# Designing an antibody Fv against a bacterial cold-shock protein

A tryptophan lies on the strands of this bacterial cold-shock protein, near a tyrosine and a phenylalanine, with lysine-bearing loops alongside. The binder is an antibody Fv, and numbering runs sequentially along each chain. All structures and effects described here are model predictions, untested by experiment.

Target sequence: MPTGTVKWFNPEKGYGAINPDDGSAEVFVHHTSISASGFRNLDEGQAVEYDVTDGPKGPQAENVTSA

Starting Fv: VH: QVQLQESGPGLVKPSETLSLTCTVSGGSISGRNSGSGWIRQPPGKGLEWIGSIFHTGHTLYNPSLKSRVTISVDTSKNQFSLKMNSMTAADTAVYYCARHSYEVDDEEKTFTGYRFEYWGQGTLVTVSS VL: QSALTQPPSVSGAPGQRVAISCTGSSANIEYLDNVHWYQQLPRTAPKLLIYGDSKRPSGVPDRFSGSQSGTSASLVITGLQPEDEADYFCQSEDYGEYALVFGTGTKVTVL

The two are predicted to dock like this:
């Protein structure tokens, strides 16, 4: 399970960037991919687990949860 | 300067498979944060993204075409290819190959998504009996 | 299939200002972000004109400008020139379908 930390989250845009723990390129996370009941923002520095796929903005996270 | 050139047949019979190749010169097909894609344009109409292959080897396809499209890369020849099955008259179009990239702006807190920076000149593919 | 909506055509006299809108047509692309624009001169391949909503590649005149607000993006051409007569396409993304999406296209006519 890929893990990382939230580098930033842009609440106006509804997305953010994850720094993967393995040092790979930043991963895009859309607010709709946050695996919690209902919509949630992510906090800068928050530890997360996620799946990675390729999307239209580059690597994209799915099923994002607090680690 | 990066240059792209499409090659392949200009005429395809209905129900047959289209095969096109894009040859890249003046740059590597394997660049980080980049990908290679195919876009088509029926005569007198707009642009339709067909699909892309990324430096990771993963592919992304237009959902409406996904069932009949395969995109592949041959890094030893600096080429990428399109295969599209079950061609019909509705698939008559100019087919462009293109290269795209994305970038992250940490100061603005944005992702600039894939944009097509380099385009081939296009090749007309006609589907006719 | 899913496309960003643009007016089919706009026109202006030389020296005038024209604007081209681009709006999302489905819930997955209703919010536009970092929209790109392409100019396609007759019988040529598209050329990247604006990227990331408002950034100009080297060689693109500053009379072309872009902006974005929520569900809509705009390309503005000021000081319209005869050589600006072309088709213009916006492009963005559908995050739910994992797709790149082009707009329907706008023909600019210089009167």
């Amino acid at each position: 399970m890929p893990t990382g930390t939230v580098k930033w989250f842009n609440p106006e845009k509804g997305y953010g960037a994850i720094n993967p723990d393995d040092g790979s390129a930043e991963v895009f996370v859309h607010h709709t991919s946050i695996s919690a009941s209902g919509f949630r923002n992510l906090d800068e520095g928050q530890a997360v687990e996620y799946d990675v796929t390729d999307g239209p903005k580059g690597p994209q996270a799915e099923n994002v949860t607090s680690a | 300067q990066v240059q792209l050139q499409e090659s392949g047949p200009g005429l395809v019979k209905p129900s047959e498979t289209l095969s096109l190749t894009c040859t890249v010169s003046g740059g590597s097909i394997s660049g980080r944060n980049s990908g290679s894609g195919w876009i088509r344009q029926p005569p007198g109409k707009g642009l339709e993204w067909i699909g892309s292959i990324f430096h990771t080897g993963h592919t992304l396809y237009n959902p409406s075409l996904k069932s009949r499209v395969t995109i592949s890369v041959d890094t030893s020849k600096n080429q990428f290819s399109l295969k599209m099955n079950s061609m019909t008259a509705a698939d008559t179009a100019v087919y462009y190959c293109a290269r795209h990239s994305y970038e992250v702006d940490d100061e603005e807190k944005t992702f600039t998504g894939y944009r097509f920076e380099y385009w081939g000149q296009g090749t007309l593919v006609t589907v006719s009996s | 299939q899913s496309a960003l909506t643009q007016p089919p055509s706009v026109s202006g006299a030389p020296g005038q200002r024209v604007a081209i809108s681009c709006t999302g047509s489905s819930a997955n692309i209703e919010y536009l972000d970092n929209v790109h624009w392409y100019q396609q001169l007759p019988r040529t391949a598209p050329k990247l004109l604006i990227y990331g909503d408002s950034k100009r590649p080297s060689g693109v005149p500053d009379r072309f400008s872009g902006s974005q607000s929520g569900t809509s993006a705009s390309l503005v051409i000021t000081g319209l020139q005869p050589e600006d007569e072309a088709d213009y396409f916006c492009q963005s993304e559908d995050y739910g379908e994992y797709a790149l999406v082009f707009g329907t296209g706008t023909k600019v006519t210089v009167l």

Binder residues are marked heavy or light, and all others belong to the target. Each round is compared with the parent sequence, the best design up to that point.

## 1. Heavy F111→S and light Y95→F

Heavy F111, in CDR-H3, rests against target W8, Y15, A17, V27, F28 and K57. Light Y95, in CDR-L3, lies on F28, H30 and K57. Together the substitutions tend to worsen predicted binding, and the parent stays. Serine reaches only Y15, while light F95 holds F28 and H30 and trades K57 for Q60. Uncovering the aromatic patch is a likely cost, though neither change is isolated.

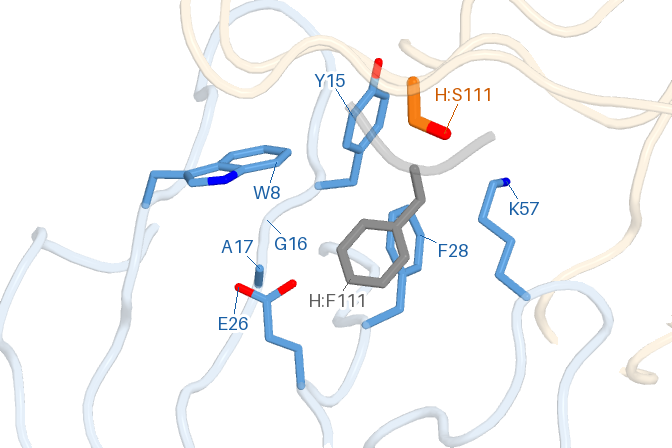
Heavy F111→S beside target W8, Y15, F28 and K57, with the old side chain gray, the new one orange and target residues blue. Each close-up shows one of several predicted models, with close polar atoms joined by dashes; the description keeps to bonds found in a majority of the models.

## 2. Heavy H58→Q and light N34→D

Heavy H58, in CDR-H2, hydrogen-bonds to target D54, and light N34, in CDR-L1, grazes Y15 and K57. Per the model, binding moves upward, and both substitutions are carried forward. Heavy Q58 bonds to the D54 backbone, and light D34 forms a salt bridge with K57. Another carboxylate beside this lysine, already paired with light D33 and E93, plausibly contributes.

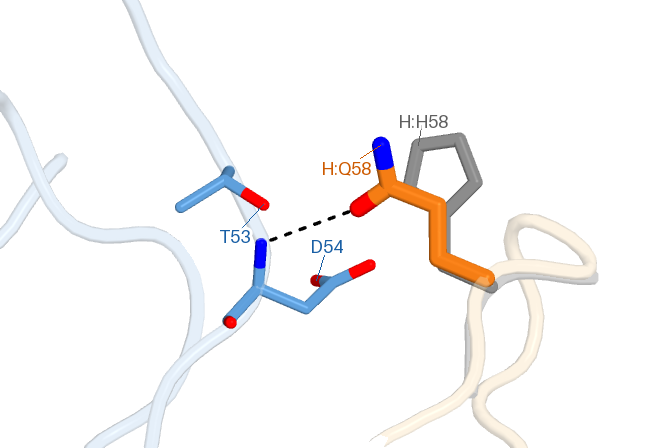
Heavy H58→Q with target T53 and D54.

## 3. Heavy Y102→K and light Y98→W

Heavy Y102, in CDR-H3, lies along target K57, G58 and P59. Light Y98, in CDR-L3, touches T53 and G55 and hydrogen-bonds to Q60 and E62. By the model's reckoning, this variant is a far weaker binder than the parent. The lysine makes only a bond to the K57 backbone, and the tryptophan packs without hydrogen bonding. Heavy F54, T56 and Q58 also lose contacts with D54, suggesting a disturbance along the whole loop.

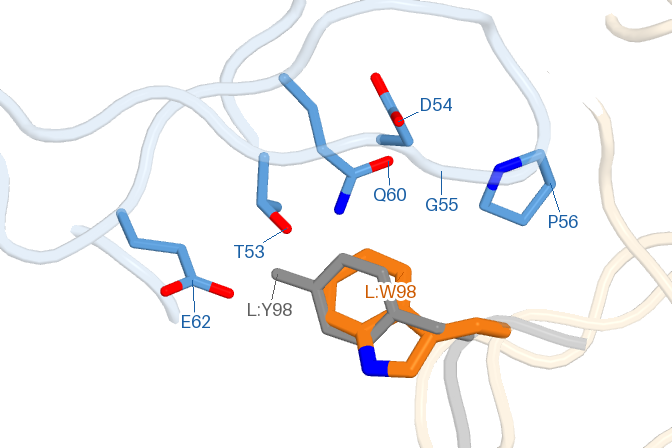
Light Y98→W with target T53, G55, P56, Q60 and E62.

## 4. Heavy D106→E and light Y98→N

Heavy D106, in CDR-H3, forms a salt bridge with target K7 and a hydrogen bond with W8, close to the like-charged E26. Light Y98 bonds to Q60 and E62. The variant is predicted to bind much less tightly and is dropped. Glutamate keeps the salt bridge but loses W8, perhaps because its longer side chain misplaces the carboxylate. Light N98 exchanges the tyrosine's contacts for a bond to the D54 backbone. This round alone cannot apportion the loss.

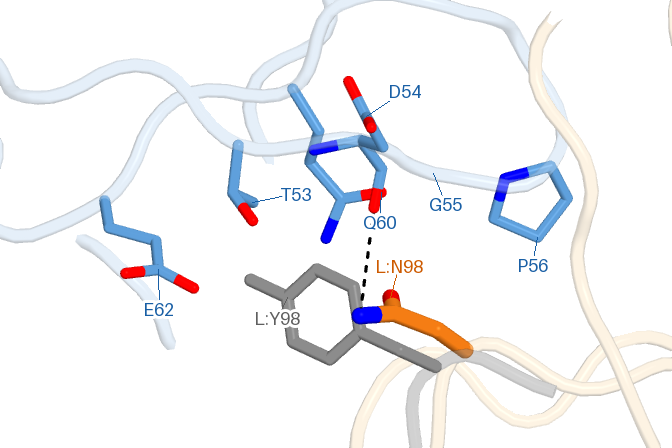
Light Y98→N with target D54, Q60 and E62.

## 5. Heavy D106→E and light Y98→F

The same residues change, heavy D106 at target K7 and W8 and light Y98 at T53, G55, Q60 and E62. The modelled interface binds far worse than the parent's. Glutamate again misses W8, and phenylalanine, lacking a hydroxyl, merely rests on T53 and Q60. The Fv shifts position and CDR-H2 loses contacts with D54. The shared glutamate is a suspect, but both variants also remove the tyrosine.

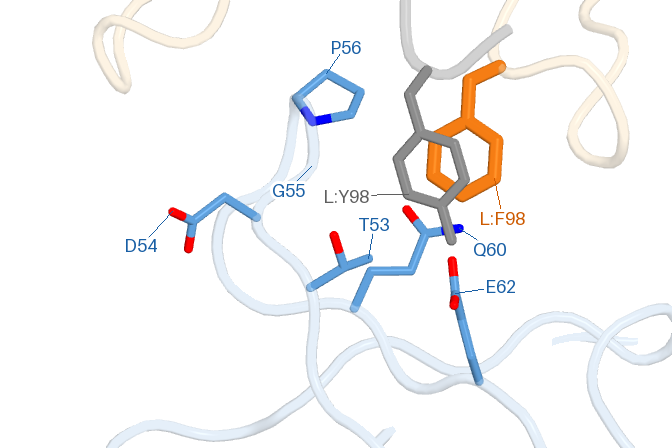
Light Y98→F with target T53, Q60 and E62.

## 6. Heavy Y102→D and heavy F111→Y

Heavy Y102 covers target K57 to P59, while heavy F111 sits among W8, Y15, A17, F28 and K57. This pair sharply worsens predicted binding and is not kept. Aspartate only brushes K57, forming no salt bridge. Heavy Y111 retains the aromatic neighbours and bonds to the K57 backbone, but loses A17. Both changes add polarity at packed surfaces, which may explain the decline.

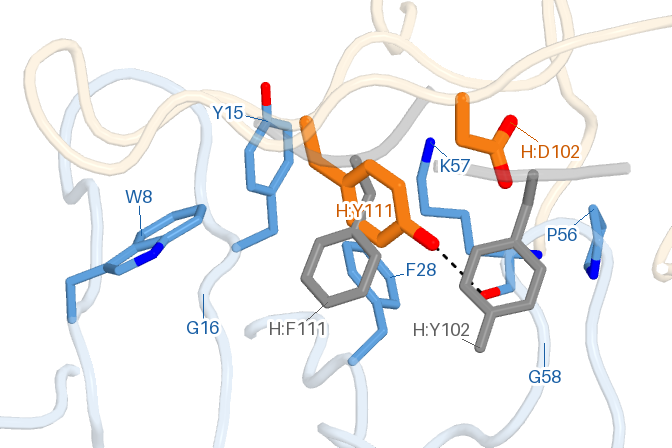
Heavy F111→Y and Y102→D with target W8, Y15, F28, K57 and G58.

## 7. Heavy F111→I and light Y95→S

Heavy F111 fills the target's aromatic patch, and light Y95 leans on F28 and K57. Computed binding moves downward, so the parent stands. Isoleucine keeps its backbone bonds and reaches W8, F28 and K57, but no longer packs against Y15 or A17. Light S95 makes no lasting contact. Both side chains shrink, and reduced coverage is the probable cause.

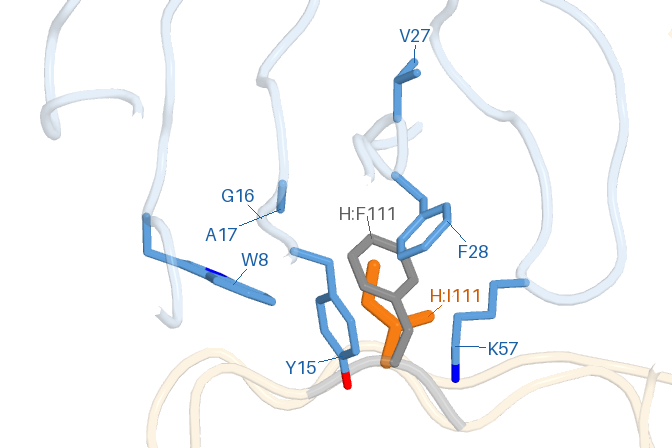
Heavy F111→I with target W8, Y15, A17, F28 and K57.

## 8. Heavy T59→S and light Y98→N

Heavy T59, in CDR-H2, has no persistent target contact, whereas light Y98 touches T53, G55, Q60 and E62. The model rates this variant a stronger binder, and it becomes the parent sequence. Heavy S59 also stays clear of the target, and light N98 bonds to the D54 backbone. A short amide appears to suit this loop, although the serine could act indirectly. Since round 4 shares the asparagine, its loss now points toward heavy D106→E.

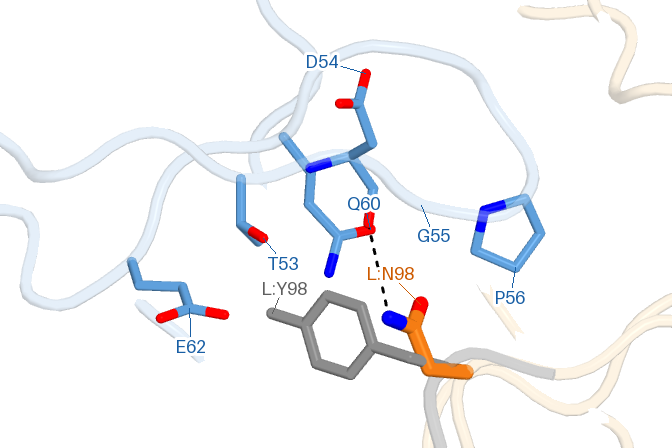
Light Y98→N with target T53, D54, G55 and Q60.

## 9. Heavy Y102→R and light Y31→F

Heavy Y102 rests on target K57, G58 and P59. Light Y31, in CDR-L1, has no stable contact in this parent. The variant is expected to bind about as tightly as the parent, which is retained. Arginine bonds to the backbone at E26 and K57, and light F31 remains unengaged. Heavy R32 gains contacts at G23 to A25, while heavy T56 and Q58 lose bonds to D54. Gains and losses may cancel.

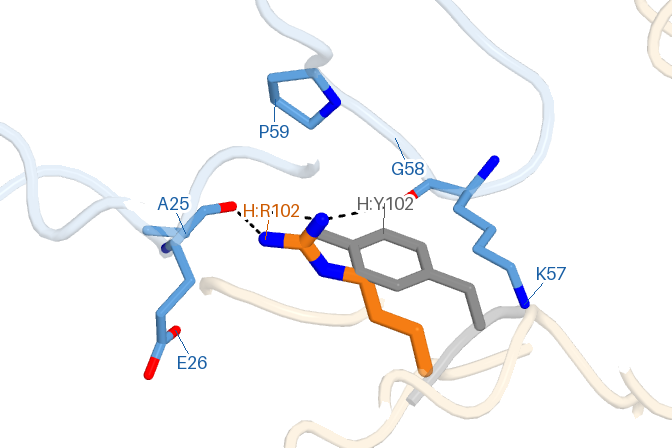
Heavy Y102→R with target E26, K57, G58 and P59.

## 10. Heavy Y102→F and light Y31→F

Heavy Y102, on target K57 to P59, and the unengaged light Y31 each lose a hydroxyl. The predicted interface binds far worse, and the pair is discarded. Heavy F102 touches the same residues as tyrosine and light F31 touches none, so the contacts offer no explanation. Round 9 shares the light substitution, implying that phenylalanine serves much less well than arginine at heavy 102.

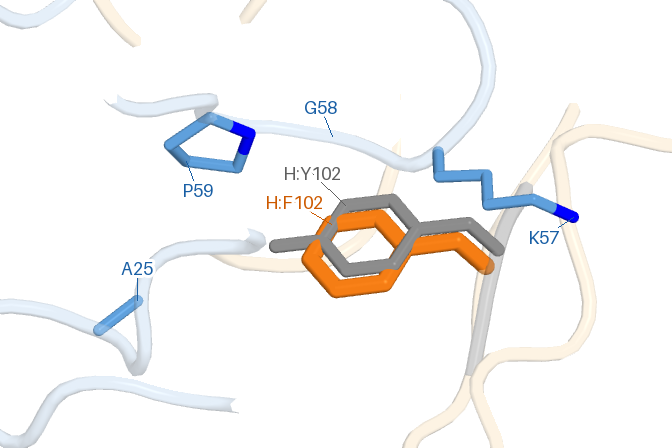
Heavy Y102→F with target K57, G58 and P59.

## 11. Heavy D105→Y and light E93→Y

Heavy D105, in CDR-H3, skims target W8. Light E93, in CDR-L3, packs against P56 and K57 and forms a salt bridge with the lysine. The substitutions greatly weaken predicted binding, leaving the parent in place. Heavy Y105 finds no steady partner, and light Y93 keeps only P56. Heavy-chain contacts with G55, G58 and P59 also lapse, so the lost salt bridge may help position this loop.

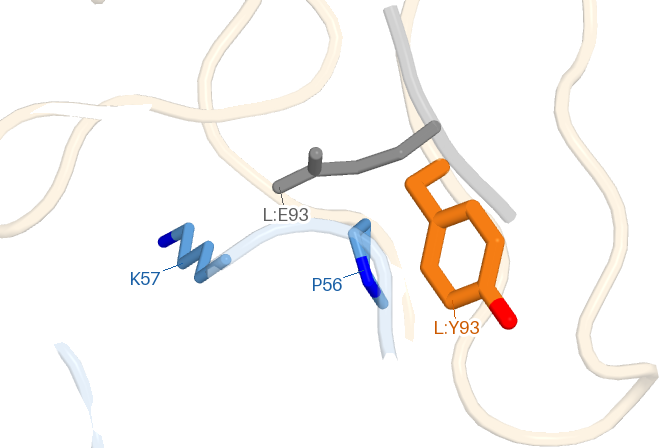
Light E93→Y with target P56 and K57.

## 12. Heavy F111→V and light D53→A

Heavy F111 spans target W8, Y15, A17, F28 and K57, and light D53, in CDR-L2, lies just within reach of K13. Per the model, binding falls steeply, and neither change is kept. Valine packs against only Y15 and K57, and alanine loses K13. Reduced aromatic packing probably matters, but the even smaller serine accompanies a milder decline in round 1, so removing a charge near K13 may also count.

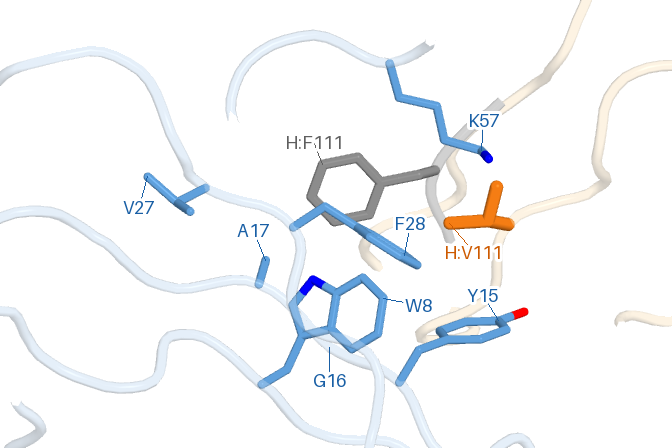
Heavy F111→V with target W8, Y15, A17, F28 and K57.

## 13. Heavy Q58→R and light Y95→R

Heavy Q58 hydrogen-bonds to target T53 and the D54 backbone. Light Y95 lies on F28 and H30 and bonds to S33. By the model's reckoning, the variant is a stronger binder, and both arginines enter the parent sequence. Heavy R58 forms a salt bridge with D54, though heavy T56 loses its bond there. Light R95 leaves F28 and bonds to H30 and the helical T32. Long hydrogen-bond donors seem to suit these polar sites, and either could drive the gain.

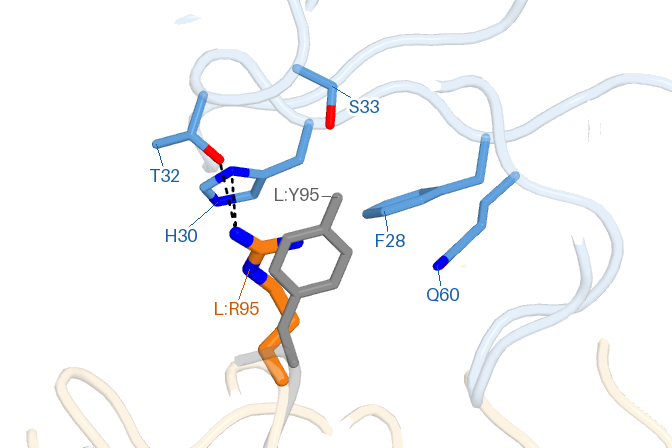
Light Y95→R with target F28, H30, T32 and S33.

## 14. Light R95→Q and light N98→I

Light R95 bonds to target H30 and T32, and light N98 to Q60 and the D54 backbone. This variant is predicted to bind much less tightly than the parent and is set aside. Glutamine holds no regular contact, perhaps for lack of reach. Isoleucine, whose side chain cannot hydrogen-bond, only grazes D54 to P56. Losing polar anchors at both CDR-L3 positions likely accounts for the result.

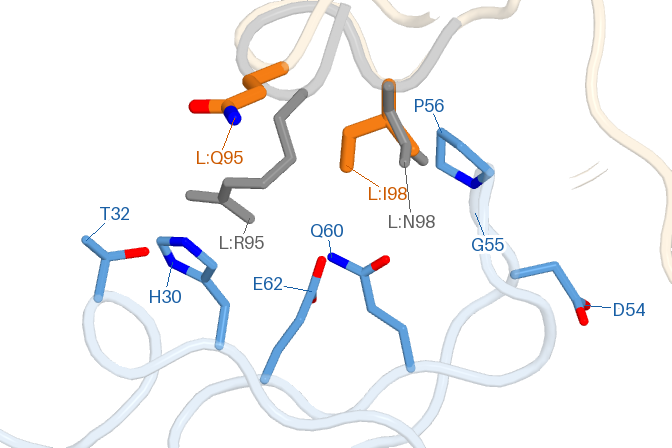
Light N98→I and R95→Q with target H30, T32, D54 and Q60.

## 15. Heavy Y102→F and light D34→N

Heavy Y102 lies over target K57 to P59, and light D34 pairs with the charge of K57. The computed interface binds far worse, so the parent remains. Phenylalanine again preserves the packing, while asparagine gives up the salt bridge and scarcely reaches Y15 and K57. That loss is a plausible cost, but heavy F102 also appears in the steep decline of round 10.

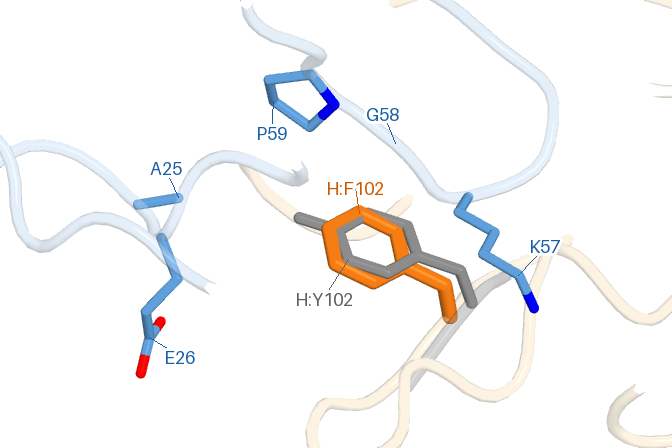
Heavy Y102→F with target E26, K57, G58 and P59.

## 16. Heavy Y102→W and heavy F111→I

Heavy Y102 contacts target K57 to P59, and heavy F111 contacts W8, Y15, A17, F28 and K57. The pair tends to worsen modelled binding and is not adopted. Tryptophan extends to A25 and E26, while isoleucine keeps most of the patch but misses A17. The broader contact brings no net benefit, possibly because a branched side chain fits the aromatic surface less well than a flat ring.

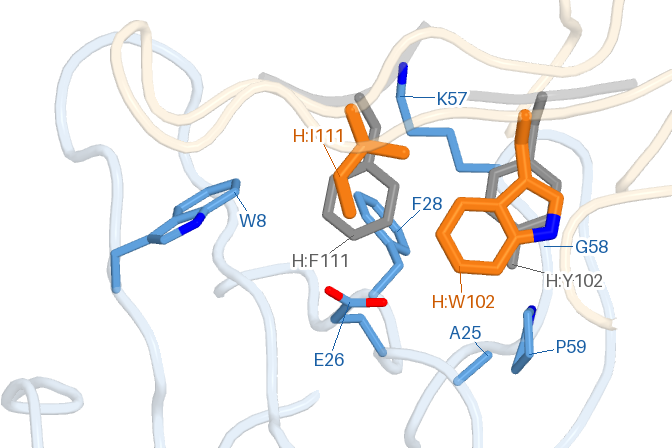
Heavy F111→I and Y102→W with target W8, A25, E26, F28 and K57.

## 17. Heavy Y102→T and heavy D106→V

Heavy Y102 covers target K57 to P59, and heavy D106 binds K7 and W8 near E26. Predicted binding moves far downward, and the parent is unchanged. Threonine reaches only K57 and valine only K7. Removing the like charge beside E26 apparently cannot offset the lost salt bridge, W8 bond and loop packing.

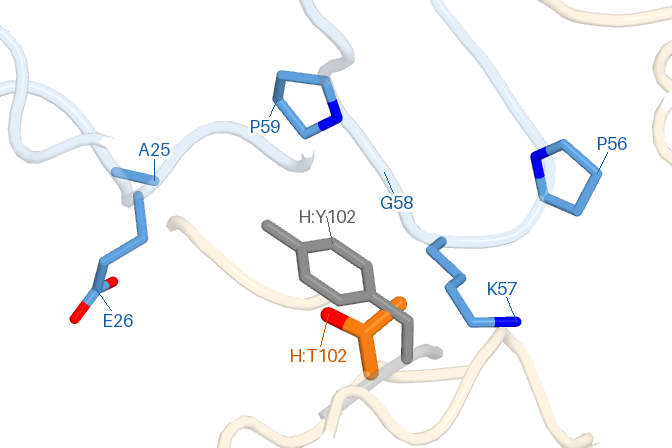
Heavy Y102→T with target K57, G58 and P59.

## 18. Heavy R32→H and heavy D106→L

Heavy R32, in CDR-H1, bonds to the backbone of target G23 and S24 and rests on S24 and A25. Heavy D106 engages K7 and W8. The model rates the variant a weaker binder, so the parent is kept. Histidine makes no sustained contact, and leucine simply packs against K7. Each substitution removes polar interactions, and both may contribute.

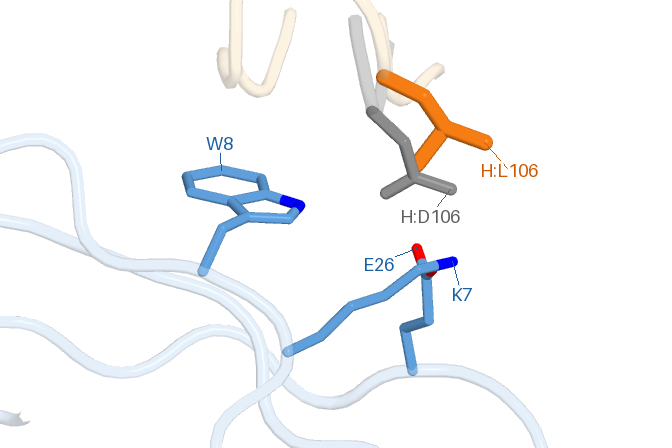
Heavy D106→L with target K7, W8 and E26.

## The resulting design

The best design is the round 13 variant, carrying heavy H58→R and T59→S and light N34→D, Y95→R and Y98→N relative to the start. It is predicted to bind far better than the starting Fv, through a confidently modelled interface.

Final Fv: VH: QVQLQESGPGLVKPSETLSLTCTVSGGSISGRNSGSGWIRQPPGKGLEWIGSIFHTGRSLYNPSLKSRVTISVDTSKNQFSLKMNSMTAADTAVYYCARHSYEVDDEEKTFTGYRFEYWGQGTLVTVSS VL: QSALTQPPSVSGAPGQRVAISCTGSSANIEYLDDVHWYQQLPRTAPKLLIYGDSKRPSGVPDRFSGSQSGTSASLVITGLQPEDEADYFCQSEDRGENALVFGTGTKVTVL

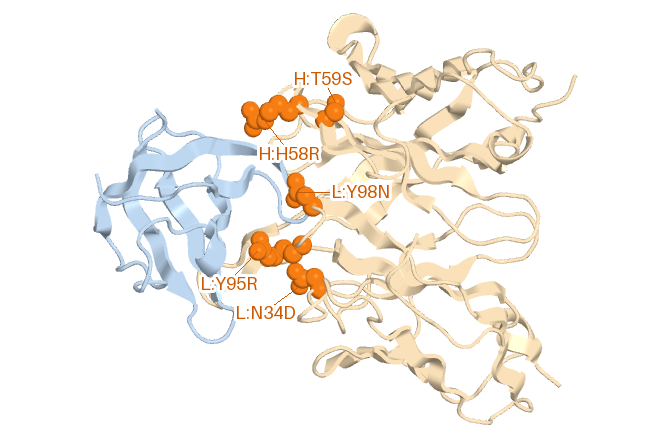
The final complex, with the target pale blue, the binder pale orange and side chains that differ from the start shown as orange spheres.

## What the target wants

The predictions favor phenylalanine at heavy 111 against target W8, Y15 and F28, and aspartate at heavy 106 for K7 and W8. Around K57 they favor carboxylates at light 33, 34 and 93, with heavy Y114 and light L100 resting on P56. Heavy 102 favors tyrosine along K57 to P59, and only the arginine variant matches it.

At the edges, the model favors hydrogen-bond donors: arginine at heavy 58 for target D54, at light 95 for H30 and T32, and at heavy 32 for the G23 and S24 backbone, plus asparagine at light 98 for D54 and Q60.

Because substitutions come in pairs, these preferences are inferences. The predictions argue against shrinking heavy F111 or adding a hydroxyl to it, lengthening or neutralizing heavy D106, removing acids around target K57, and placing hydrophobic side chains at light 98. Even heavy Y102→F, which preserves the packing, appears only in variants predicted to bind far worse.